# Mutating an antibody Fv against a Chitinophaga DUF4907 domain-containing protein

Target, the DUF4907 domain-containing protein: MIKITKQRVFMIAGLLLLATILFQGWQRQQSAPAKMAVTGNIRLEPYAIGAGWGYRVYVNDRRFINQDQVPALSGKHVFANRDEAMRVGNLVVEKIRHQELPYVTIAELQALQVSAAVKE

Starting Fv, numbered sequentially along each chain: VH: QVQLQQSGAEVKKPGESLKISCEASGYDFDENLIGWVRQMPGKGLEWMGIIFPGFSIKRYSPPFQGQVTITADRSITTAYLEWSSLKASDTAMYYCARDQWPTPRRTLDPWGQGTLVTVSS VL: DIQMTQSPDSLAVSLGERATINCESSQTLLVGNLNDNYLAWYQQKPGQPPKLLISWASTRASGVPDRFSGSGSGTSFTLTISSLQAEDVAVYYCQQFLELPWTFGQGTRLEIK

Structure prediction before any mutation:
Amino acid sequence: MIKITKQRVFMIAGLLLLATILFQGWQRQQSAPAKMAVTGNIRLEPYAIGAGWGYRVYVNDRRFINQDQVPALSGKHVFANRDEAMRVGNLVVEKIRHQELPYVTIAELQALQVSAAVKE
Amino acid sequence: QVQLQQSGAEVKKPGESLKISCEASGYDFDENLIGWVRQMPGKGLEWMGIIFPGFSIKRYSPPFQGQVTITADRSITTAYLEWSSLKASDTAMYYCARDQWPTPRRTLDPWGQGTLVTVSS
Amino acid sequence: DIQMTQSPDSLAVSLGERATINCESSQTLLVGNLNDNYLAWYQQKPGQPPKLLISWASTRASGVPDRFSGSGSGTSFTLTISSLQAEDVAVYYCQQFLELPWTFGQGTRLEIK
Repeated sequence: MIKITKQRVFMIAGLLLLATILFQGWQRQQSAPAKMAVTGNIRLEPYAIGAGWGYRVYVNDRRFINQDQVPALSGKHVFANRDEAMRVGNLVVEKIRHQELPYVTIAELQALQVSAAVKE
Repeated sequence: QVQLQQSGAEVKKPGESLKISCEASGYDFDENLIGWVRQMPGKGLEWMGIIFPGFSIKRYSPPFQGQVTITADRSITTAYLEWSSLKASDTAMYYCARDQWPTPRRTLDPWGQGTLVTVSS
Repeated sequence: DIQMTQSPDSLAVSLGERATINCESSQTLLVGNLNDNYLAWYQQKPGQPPKLLISWASTRASGVPDRFSGSGSGTSFTLTISSLQAEDVAVYYCQQFLELPWTFGQGTRLEIK
């Protein structure tokens, strides 16, 4: 039986990162007029590619993001598993919903436990 | 082949409006970003801002915030740079460039051929 | 904002000789243990738009001759042209892509001596 303690730490780290991003977006809204976040039916789905995973983002069934490798790294790194791809994809969708560019930093990849970014 | 084709040179007077264009071809416009770069006569390159046309998400470098407007029309795969009231100090060459996807690769490739804007009384 | 400073401002080099252009950033462009340096080099020939030469400090873009090489890490970077050709007359720019806003060095003008 897998302990839920690792999963809870992982979830808490992800939630703290998202809360920080949302707070920074909210502070920017306070200093300048900001448009409403993109609305509509945003669909995030994983897909298998080679020996790993990627994700896609759709709005009303039109594809706007096809992420076939881990972002922010030199070289070509696929996500090691479906959960890694989905964790990063969810971060990207949240940035889009708050009218932020979907750039992902190395620190964000490490906080989300993406294996390509936490290994040496 | 991936290309960015910019609108032609403009000669304007201070206070006039202007909208210059950058038409993209050879790649998925919705899945990529377009940046704008200014080069004043005899000067270096200045990053002005960027648009993600798929979501209409924009960011400006601070000196350009409120000075220009970046927009896009996805139906004709074209990005725009617009001034509501030109100043003589807006005289420059303006380039568009693709910020490469998947995000973030963050290098600018390719570049449009440039649009020379001359603002004089 | 990350400031980028190039040296020299201009450089004259004889055909076939080595040209060296330096770029310094106000903050490290190296991220952690991954050895990724968020620096690019661009070439702008007279009357032309800029063209990507080098990404990730040392990776040549497609179609760029092997006489162009990039090196350095952290805050100090170098573009080297090992054997200067006539078509290399240009202004060269470094650019950081670690954090918005993207910023360029002021440029280095390279001429044939």

The structures here are predicted, and every verdict on binding is computed from them rather than measured.

## VH p.Phe55Thr/p.Ile57Phe

Both mutations lie in CDR-H2. VH Phe55 rests against target Val59, Phe64, Ile65 and Ile96, while VH Ile57 meets target Ile96, Gln99, Glu100 and Leu101.

The mutant scores far below the starting design. Thr55 reaches only target Val38 and Phe64, and Phe57 trades target Leu101 for Met36. Moving the aromatic ring probably leaves this hydrophobic patch poorly covered, though either mutation could be responsible.

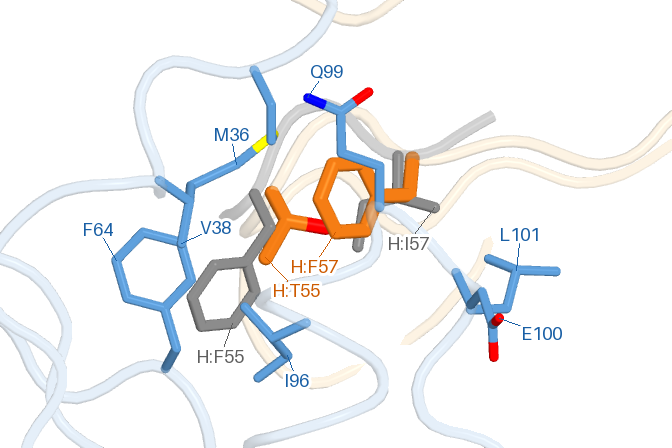
VH p.Phe55Thr/p.Ile57Phe near target Phe64, Ile96 and Leu101, with old side chains gray, new ones orange and target residues blue. In every panel, a dashed line is a polar contact in that particular model; the discussion ignores those that don't recur across predictions.

## VL p.Asp36Ser

In CDR-L1, VL Asp36 hydrogen-bonds to the backbone and side chain of target Ser74.

The modelled interface improves, and Ser36 is carried forward. Serine keeps both interactions, and VH Pro102 gains contact with target Asn66. A neutral hydroxyl may serve here without the cost of stripping water from a charged group.

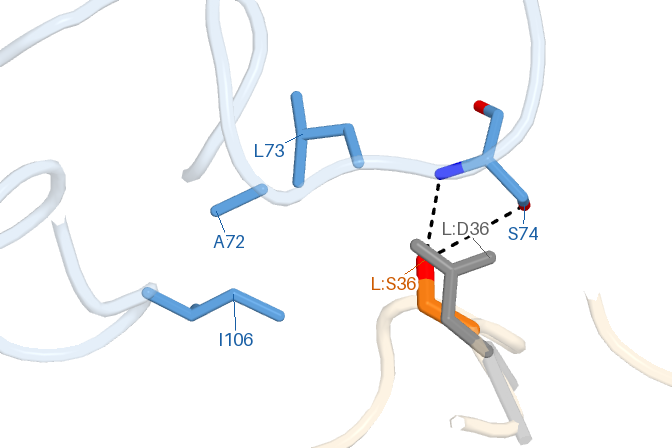
VL p.Asp36Ser beside target Ala72, Leu73 and Ser74.

## VH p.Ser56Leu/VL p.Val31Tyr

VH Ser56 in CDR-H2 only grazes target Gln99, and VL Val31 in CDR-L1 leans on target Ile106.

The calculation disfavors this pair. Leu56 remains peripheral, while Tyr31 keeps target Ile106 and adds Ala107. The larger side chains gain little, but the contacts do not explain the decline.

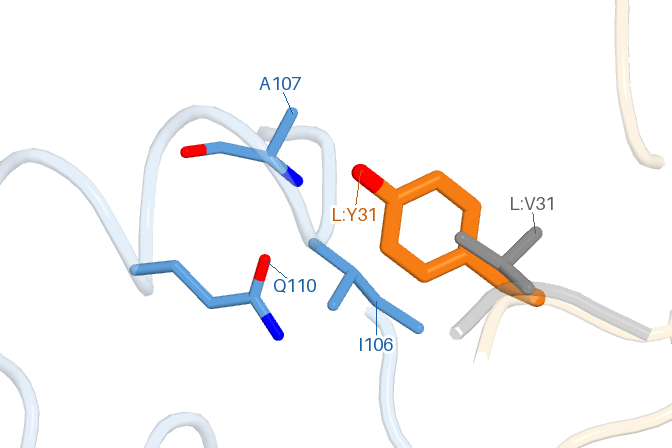
VL p.Val31Tyr with target Ile106, Ala107 and Gln110.

## VH p.Glu31Met/VL p.Trp56Leu

VH Glu31 in CDR-H1 forms a salt bridge with target Arg63 and touches Phe64. VL Trp56 in CDR-L2 covers target Ala72, Leu73 and Ser74.

Together, the mutations are expected to hurt badly. Met31 lies along target Phe64, Ile65 and Asn66 but cannot pair with Arg63, and Leu56 hardly reaches Ser74. The salt bridge from VH Asp30 to target Arg62 also disappears. Lost charge pairing and lost aromatic surface may both contribute.

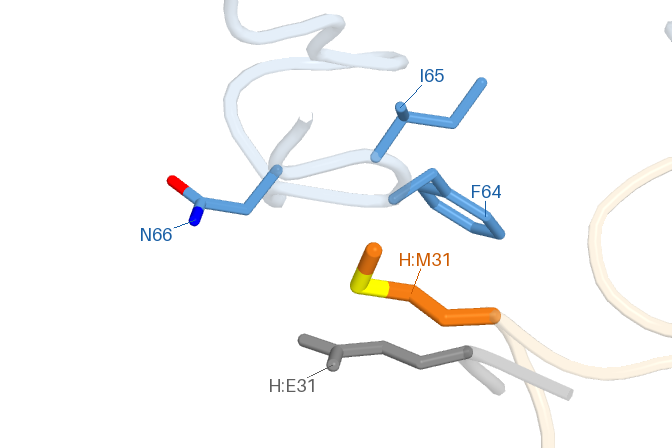
VH p.Glu31Met near target Phe64, Ile65 and Asn66, with the old binder overlaid on the new pose.

## VH p.Ile57Met

This mutant changes only VH Ile57, which sits against target Ile96, Gln99, Glu100 and Leu101.

The modelled interface deteriorates sharply. Met57 retains these partners except Glu100. Nearby, VH Arg59 lets go of target Gln99 and Leu101, and VH Asp99 loses its hydrogen bond to target Tyr103. A long, flexible chain may fit this site less well than a compact, branched one.

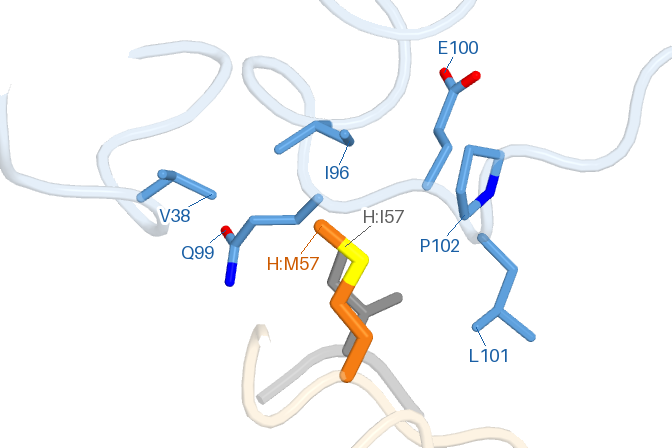
VH p.Ile57Met among target Ile96, Gln99, Glu100 and Leu101.

## VL p.Leu34Val/p.Trp56Ser

VL Leu34 in CDR-L1 reaches target Ile106, Ala117 and Glu120, while VL Trp56 spans target Ala72 to Ser74.

This mutant falls far below the best design so far. Val34 touches only target Leu73, Ser56 has no stable partner, and VL Ser36 loses its bond to the side chain of target Ser74. Shrinking both residues probably removes too much packing surface.

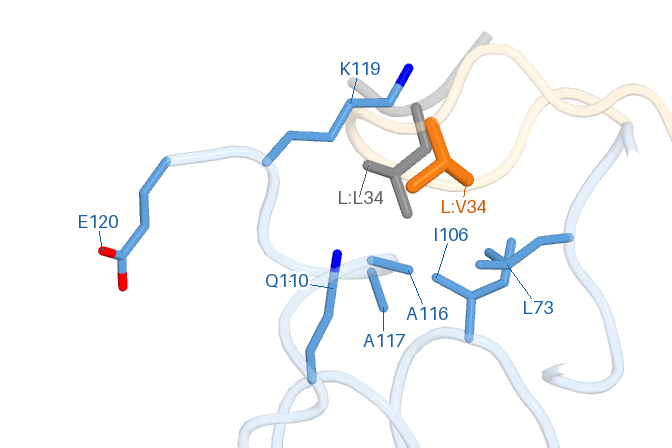
VL p.Leu34Val with target Leu73, Ile106, Ala117 and Glu120.

## VH p.Arg106Ala/VL p.Trp56Ile

VH Arg106 in CDR-H3 lies against target Tyr103 and hydrogen-bonds to the backbone of Val104. VL Trp56 again starts out over target Ala72 to Ser74.

The combination is strongly disfavored by the calculation. Ala106 loses its hold on the target, and Ile56 retains only Ser74. Smaller side chains seem unable to replace the broad tryptophan ring, although the arginine's loss may also count.

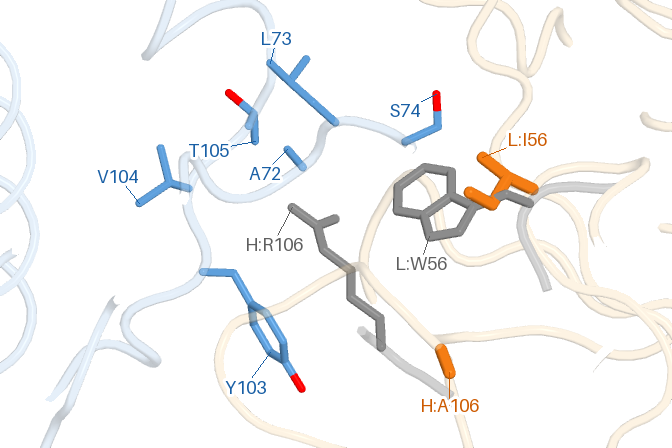
VH p.Arg106Ala/VL p.Trp56Ile near target Ala72 to Ser74, Tyr103 and Val104.

## VH p.Ile57Leu

Leucine replaces VH Ile57, shifting the branch point of the side chain that meets target Ile96 and Gln99 to Leu101.

The mutant scores about level with the best design so far and is not adopted. Like methionine, Leu57 loses target Glu100, and VH Arg59 again loses its bond to target Gln99, so those losses alone cannot explain methionine's result. A branched aliphatic shape may be what matters.

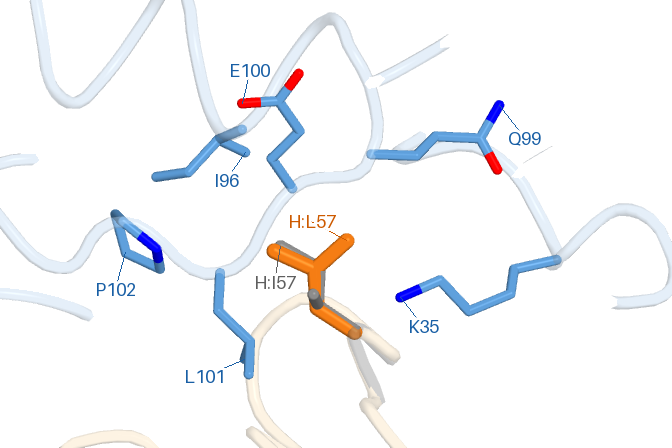
VH p.Ile57Leu near target Ile96, Gln99 and Leu101, with the old binder overlaid on the new pose.

## VH p.Arg106Gly/VL p.Tyr38Gln

VH Arg106 engages target Tyr103 and Val104. VL Tyr38 in CDR-L1 hydrogen-bonds to the backbone of target Ala72 and touches Ile106.

These mutations are expected to hurt. Gly106 makes no lasting contact, while Gln38 preserves the backbone bond but gives up target Ile106, as does VL Leu34. Glutamine appears to supply tyrosine's polar role without its packing, but the two mutations' effects cannot be separated.

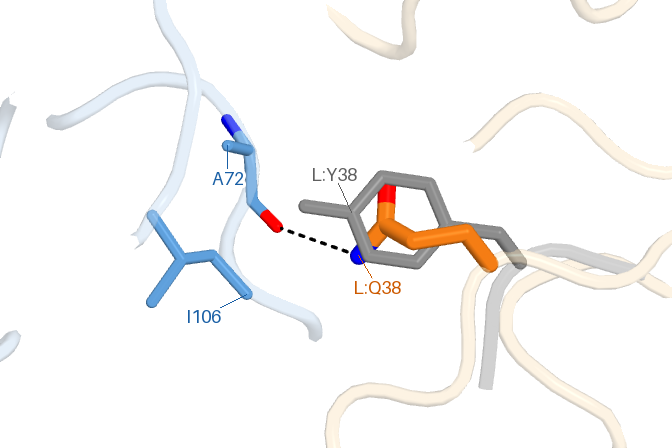
VL p.Tyr38Gln with target Ala72 and Ile106.

## VL p.Tyr38Leu

Here VL Tyr38, the partner of target Ala72 and Ile106, is mutated alone.

The calculation heavily disfavors leucine. Leu38 has no persistent contact with the target. Unlike tyrosine or glutamine, its side chain cannot hydrogen-bond, which suggests that this position needs a polar tip able to reach the target backbone.

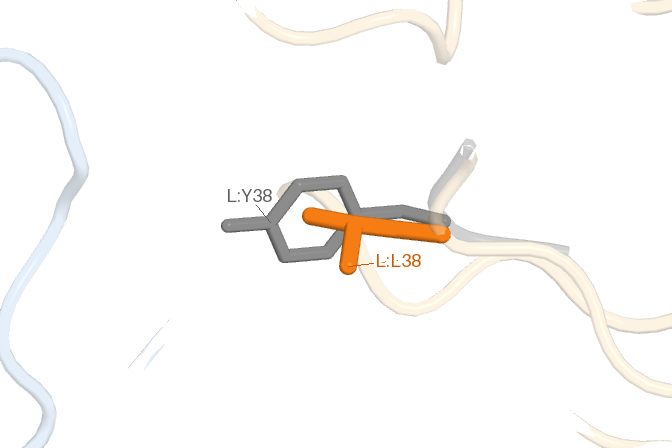
VL p.Tyr38Leu, with the old binder overlaid on the new pose and no target residue near enough to draw.

## VH p.Glu31Met/VL p.Leu100Trp

VH Glu31 pairs with target Arg63 and touches Phe64, whereas VL Leu100 in CDR-L3 just brushes target Leu101.

The mutant scores below the best design so far. Met31 exchanges the salt bridge for contact with target Ile65, and Trp100 finds no regular partner. The added hydrophobic bulk apparently earns too little to offset what is lost.

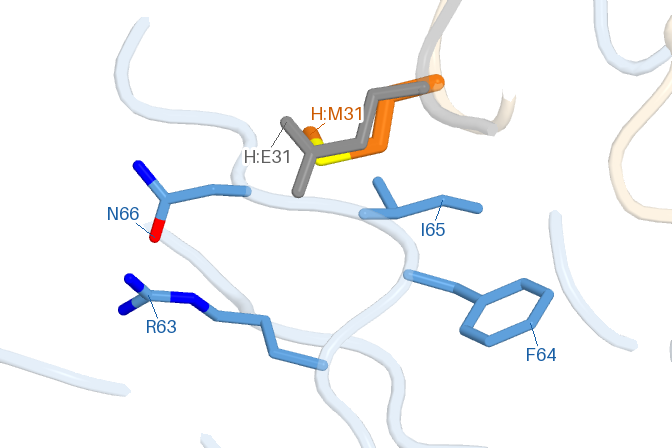
VH p.Glu31Met alongside target Arg63, Phe64 and Ile65.

## VH p.Glu31Tyr/VL p.Leu34Ile

An aromatic residue replaces VH Glu31, the partner of target Arg63 and Phe64. VL Leu34, against target Ile106, Ala117 and Glu120, becomes its isomer.

The modelled interface deteriorates greatly. Tyr31 lies along target Phe64 to Asn66 and bonds to the Asn66 backbone, while Ile34 swaps target Glu120 for Leu73. The salt bridges from VH positions 30 and 31 both vanish, which may outweigh the new contacts, though Ile34 could share the blame.

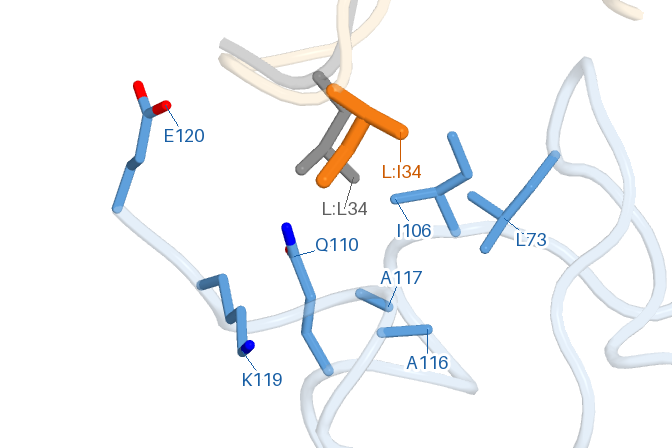
VL p.Leu34Ile with target Leu73, Ile106, Ala117 and Glu120.

## VH p.Pro102Asn/p.Pro104Ser

Both prolines belong to CDR-H3. VH Pro102 touches target Asn66 and Gln67, with a backbone hydrogen bond to the latter, and VH Pro104 rests on target Gln69 and Pro71.

The calculation favors this mutant, and both mutations join Ser36 in the best design so far. Asn102 adds hydrogen bonds to target Gln67 and the Asn66 backbone. Ser104 bonds to target Gln69 through both backbone and side chain, and touches Gly75. Proline has neither a backbone NH nor a polar side chain, so the replacements probably suit this polar stretch better. Their individual shares are unknown.

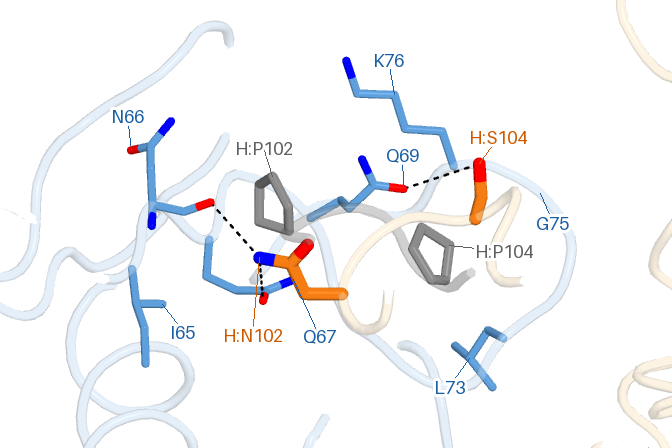
VH p.Pro102Asn/p.Pro104Ser facing target Asn66, Gln67, Gln69 and Gly75.

## VH p.Glu31Asp/p.Ser104Glu

VH Glu31 now touches target Ile65 as well as Arg63 and Phe64. VH Ser104 engages target Gln69 and Gly75.

The calculation sees little difference, so neither mutation is kept. Asp31 loses the Arg63 salt bridge but bonds to the backbone of target Asn66. Glu104 preserves the Gln69 bonds and also reaches target Lys76. Gains and losses may cancel, or the salt bridge may be dispensable.

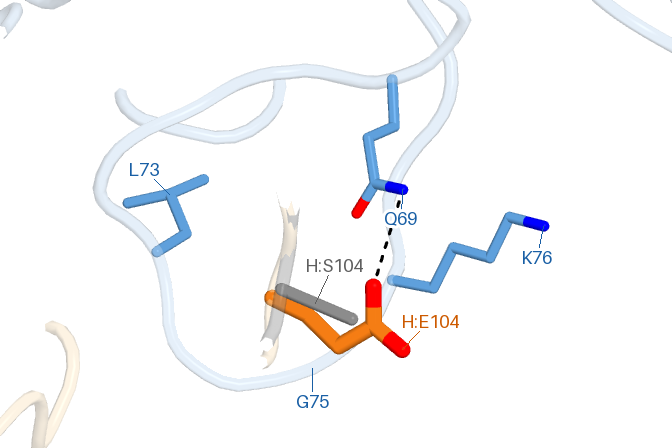
VH p.Ser104Glu beside target Gln69, Gly75 and Lys76.

## VH p.Phe52Leu/VL p.Asn33Arg

VH Phe52 in CDR-H2 nestles against target Ile65, Ile96 and Pro102, and VL Asn33 in CDR-L1 touches target Glu120.

The pair is expected to hurt. Leu52 keeps only target Pro102, and VH Glu31 loses target Arg63 and Phe64. Arg33 still touches Glu120 but forms no salt bridge. Reduced hydrophobic packing is a plausible cause, although neither mutation is tested alone.

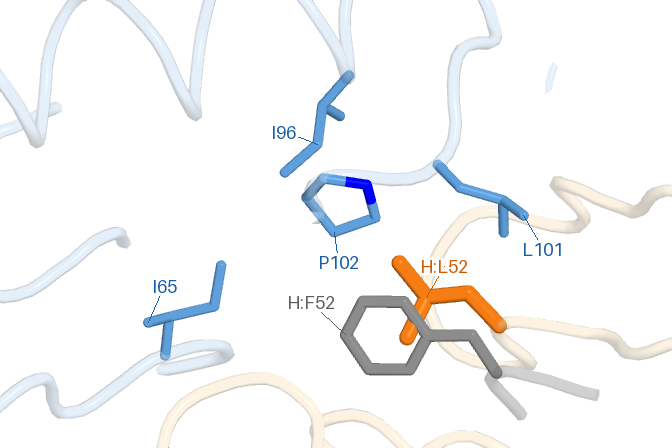
VH p.Phe52Leu with target Ile65, Ile96 and Pro102.

## VH p.Asp99Glu

VH Asp99 in CDR-H3 sits against target Tyr103 and hydrogen-bonds to it.

The modelled interface is essentially unchanged, and the mutation is set aside. Glu99 makes the same contacts, suggesting that a carboxylate can serve this tyrosine at either length.

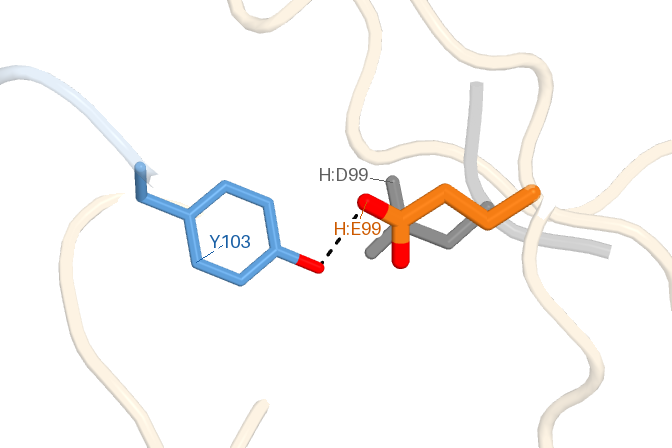
VH p.Asp99Glu next to target Tyr103.

## VH p.Asp30Lys/p.Asp99Glu

VH Asp30 in CDR-H1 forms a salt bridge with target Arg62 and touches Phe64. Its charge is reversed, while VH Asp99, the partner of target Tyr103, is again lengthened.

This mutant scores above the best design so far, and both mutations are kept. Lys30 brings a positive charge near target Arg62, but it hydrogen-bonds to the Arg63 backbone and retains Phe64. Framework VH Arg74 no longer sits close to target Arg62, and Glu99 still holds target Tyr103.

Because Glu99 alone makes little difference, Lys30 probably drives the gain, perhaps in concert with it. The backbone bond and the relief of repulsion at Arg74 may outweigh the lost salt bridge.

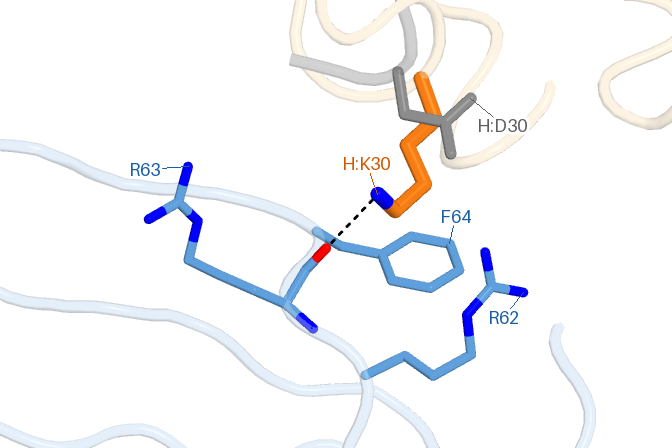
VH p.Asp30Lys with target Arg62, Arg63 and Phe64.

## The final design

The best design overall carries VH p.Asp30Lys/p.Asp99Glu/p.Pro102Asn/p.Pro104Ser and VL p.Asp36Ser. It scores far above the starting design, and its interface is predicted with confidence.

Final sequence: VH: QVQLQQSGAEVKKPGESLKISCEASGYDFKENLIGWVRQMPGKGLEWMGIIFPGFSIKRYSPPFQGQVTITADRSITTAYLEWSSLKASDTAMYYCAREQWNTSRRTLDPWGQGTLVTVSS VL: DIQMTQSPDSLAVSLGERATINCESSQTLLVGNLNSNYLAWYQQKPGQPPKLLISWASTRASGVPDRFSGSGSGTSFTLTISSLQAEDVAVYYCQQFLELPWTFGQGTRLEIK

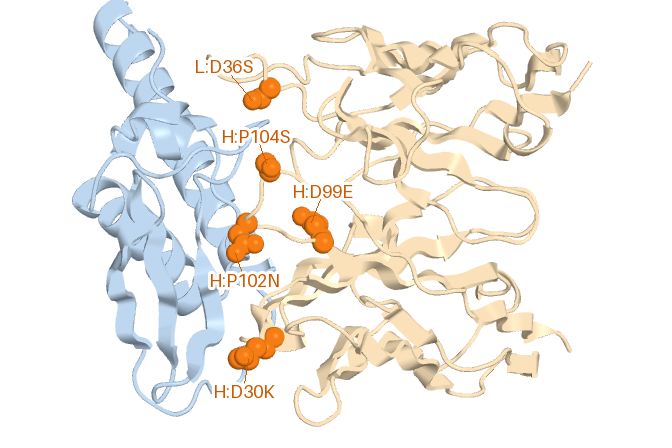
The final complex, with the target pale blue, the binder pale orange and side chains that differ from the start as orange spheres.

## What this target wants from a binder

The predictions favor aromatic cover for the hydrophobic surface around target Phe64, Ile65, Ile96 and Pro102, supplied by VH Phe52 and Phe55. Beside them, VH position 57 does best with isoleucine or leucine. Target Tyr103 takes either acidic residue at VH position 99, with packing from VH Leu33, Trp101 and Arg106 and VL Leu100 and Trp102.

Along target Asn66 to Gln69, the predictions favor hydrogen-bonding residues at VH positions 102 and 104 over the proline pair. Near target Arg62 and Arg63, they favor VH Lys30 with an acidic residue at position 31, so charge matching alone is an incomplete guide. Target Ala72 to Ser74 is best served by a small neutral VL Ser36, the hydrogen-bonding ring of VL Tyr38 and the broad face of VL Trp56.

The clearest mutations to avoid are VH p.Ile57Met and VL p.Tyr38Leu, each strongly disfavored alone. Evidence from paired mutations also argues against shrinking VH Phe52, Phe55 or Arg106 or VL Trp56, replacing VL Leu34, putting methionine or tyrosine at VH position 31, and adding bulk at the interface's edge.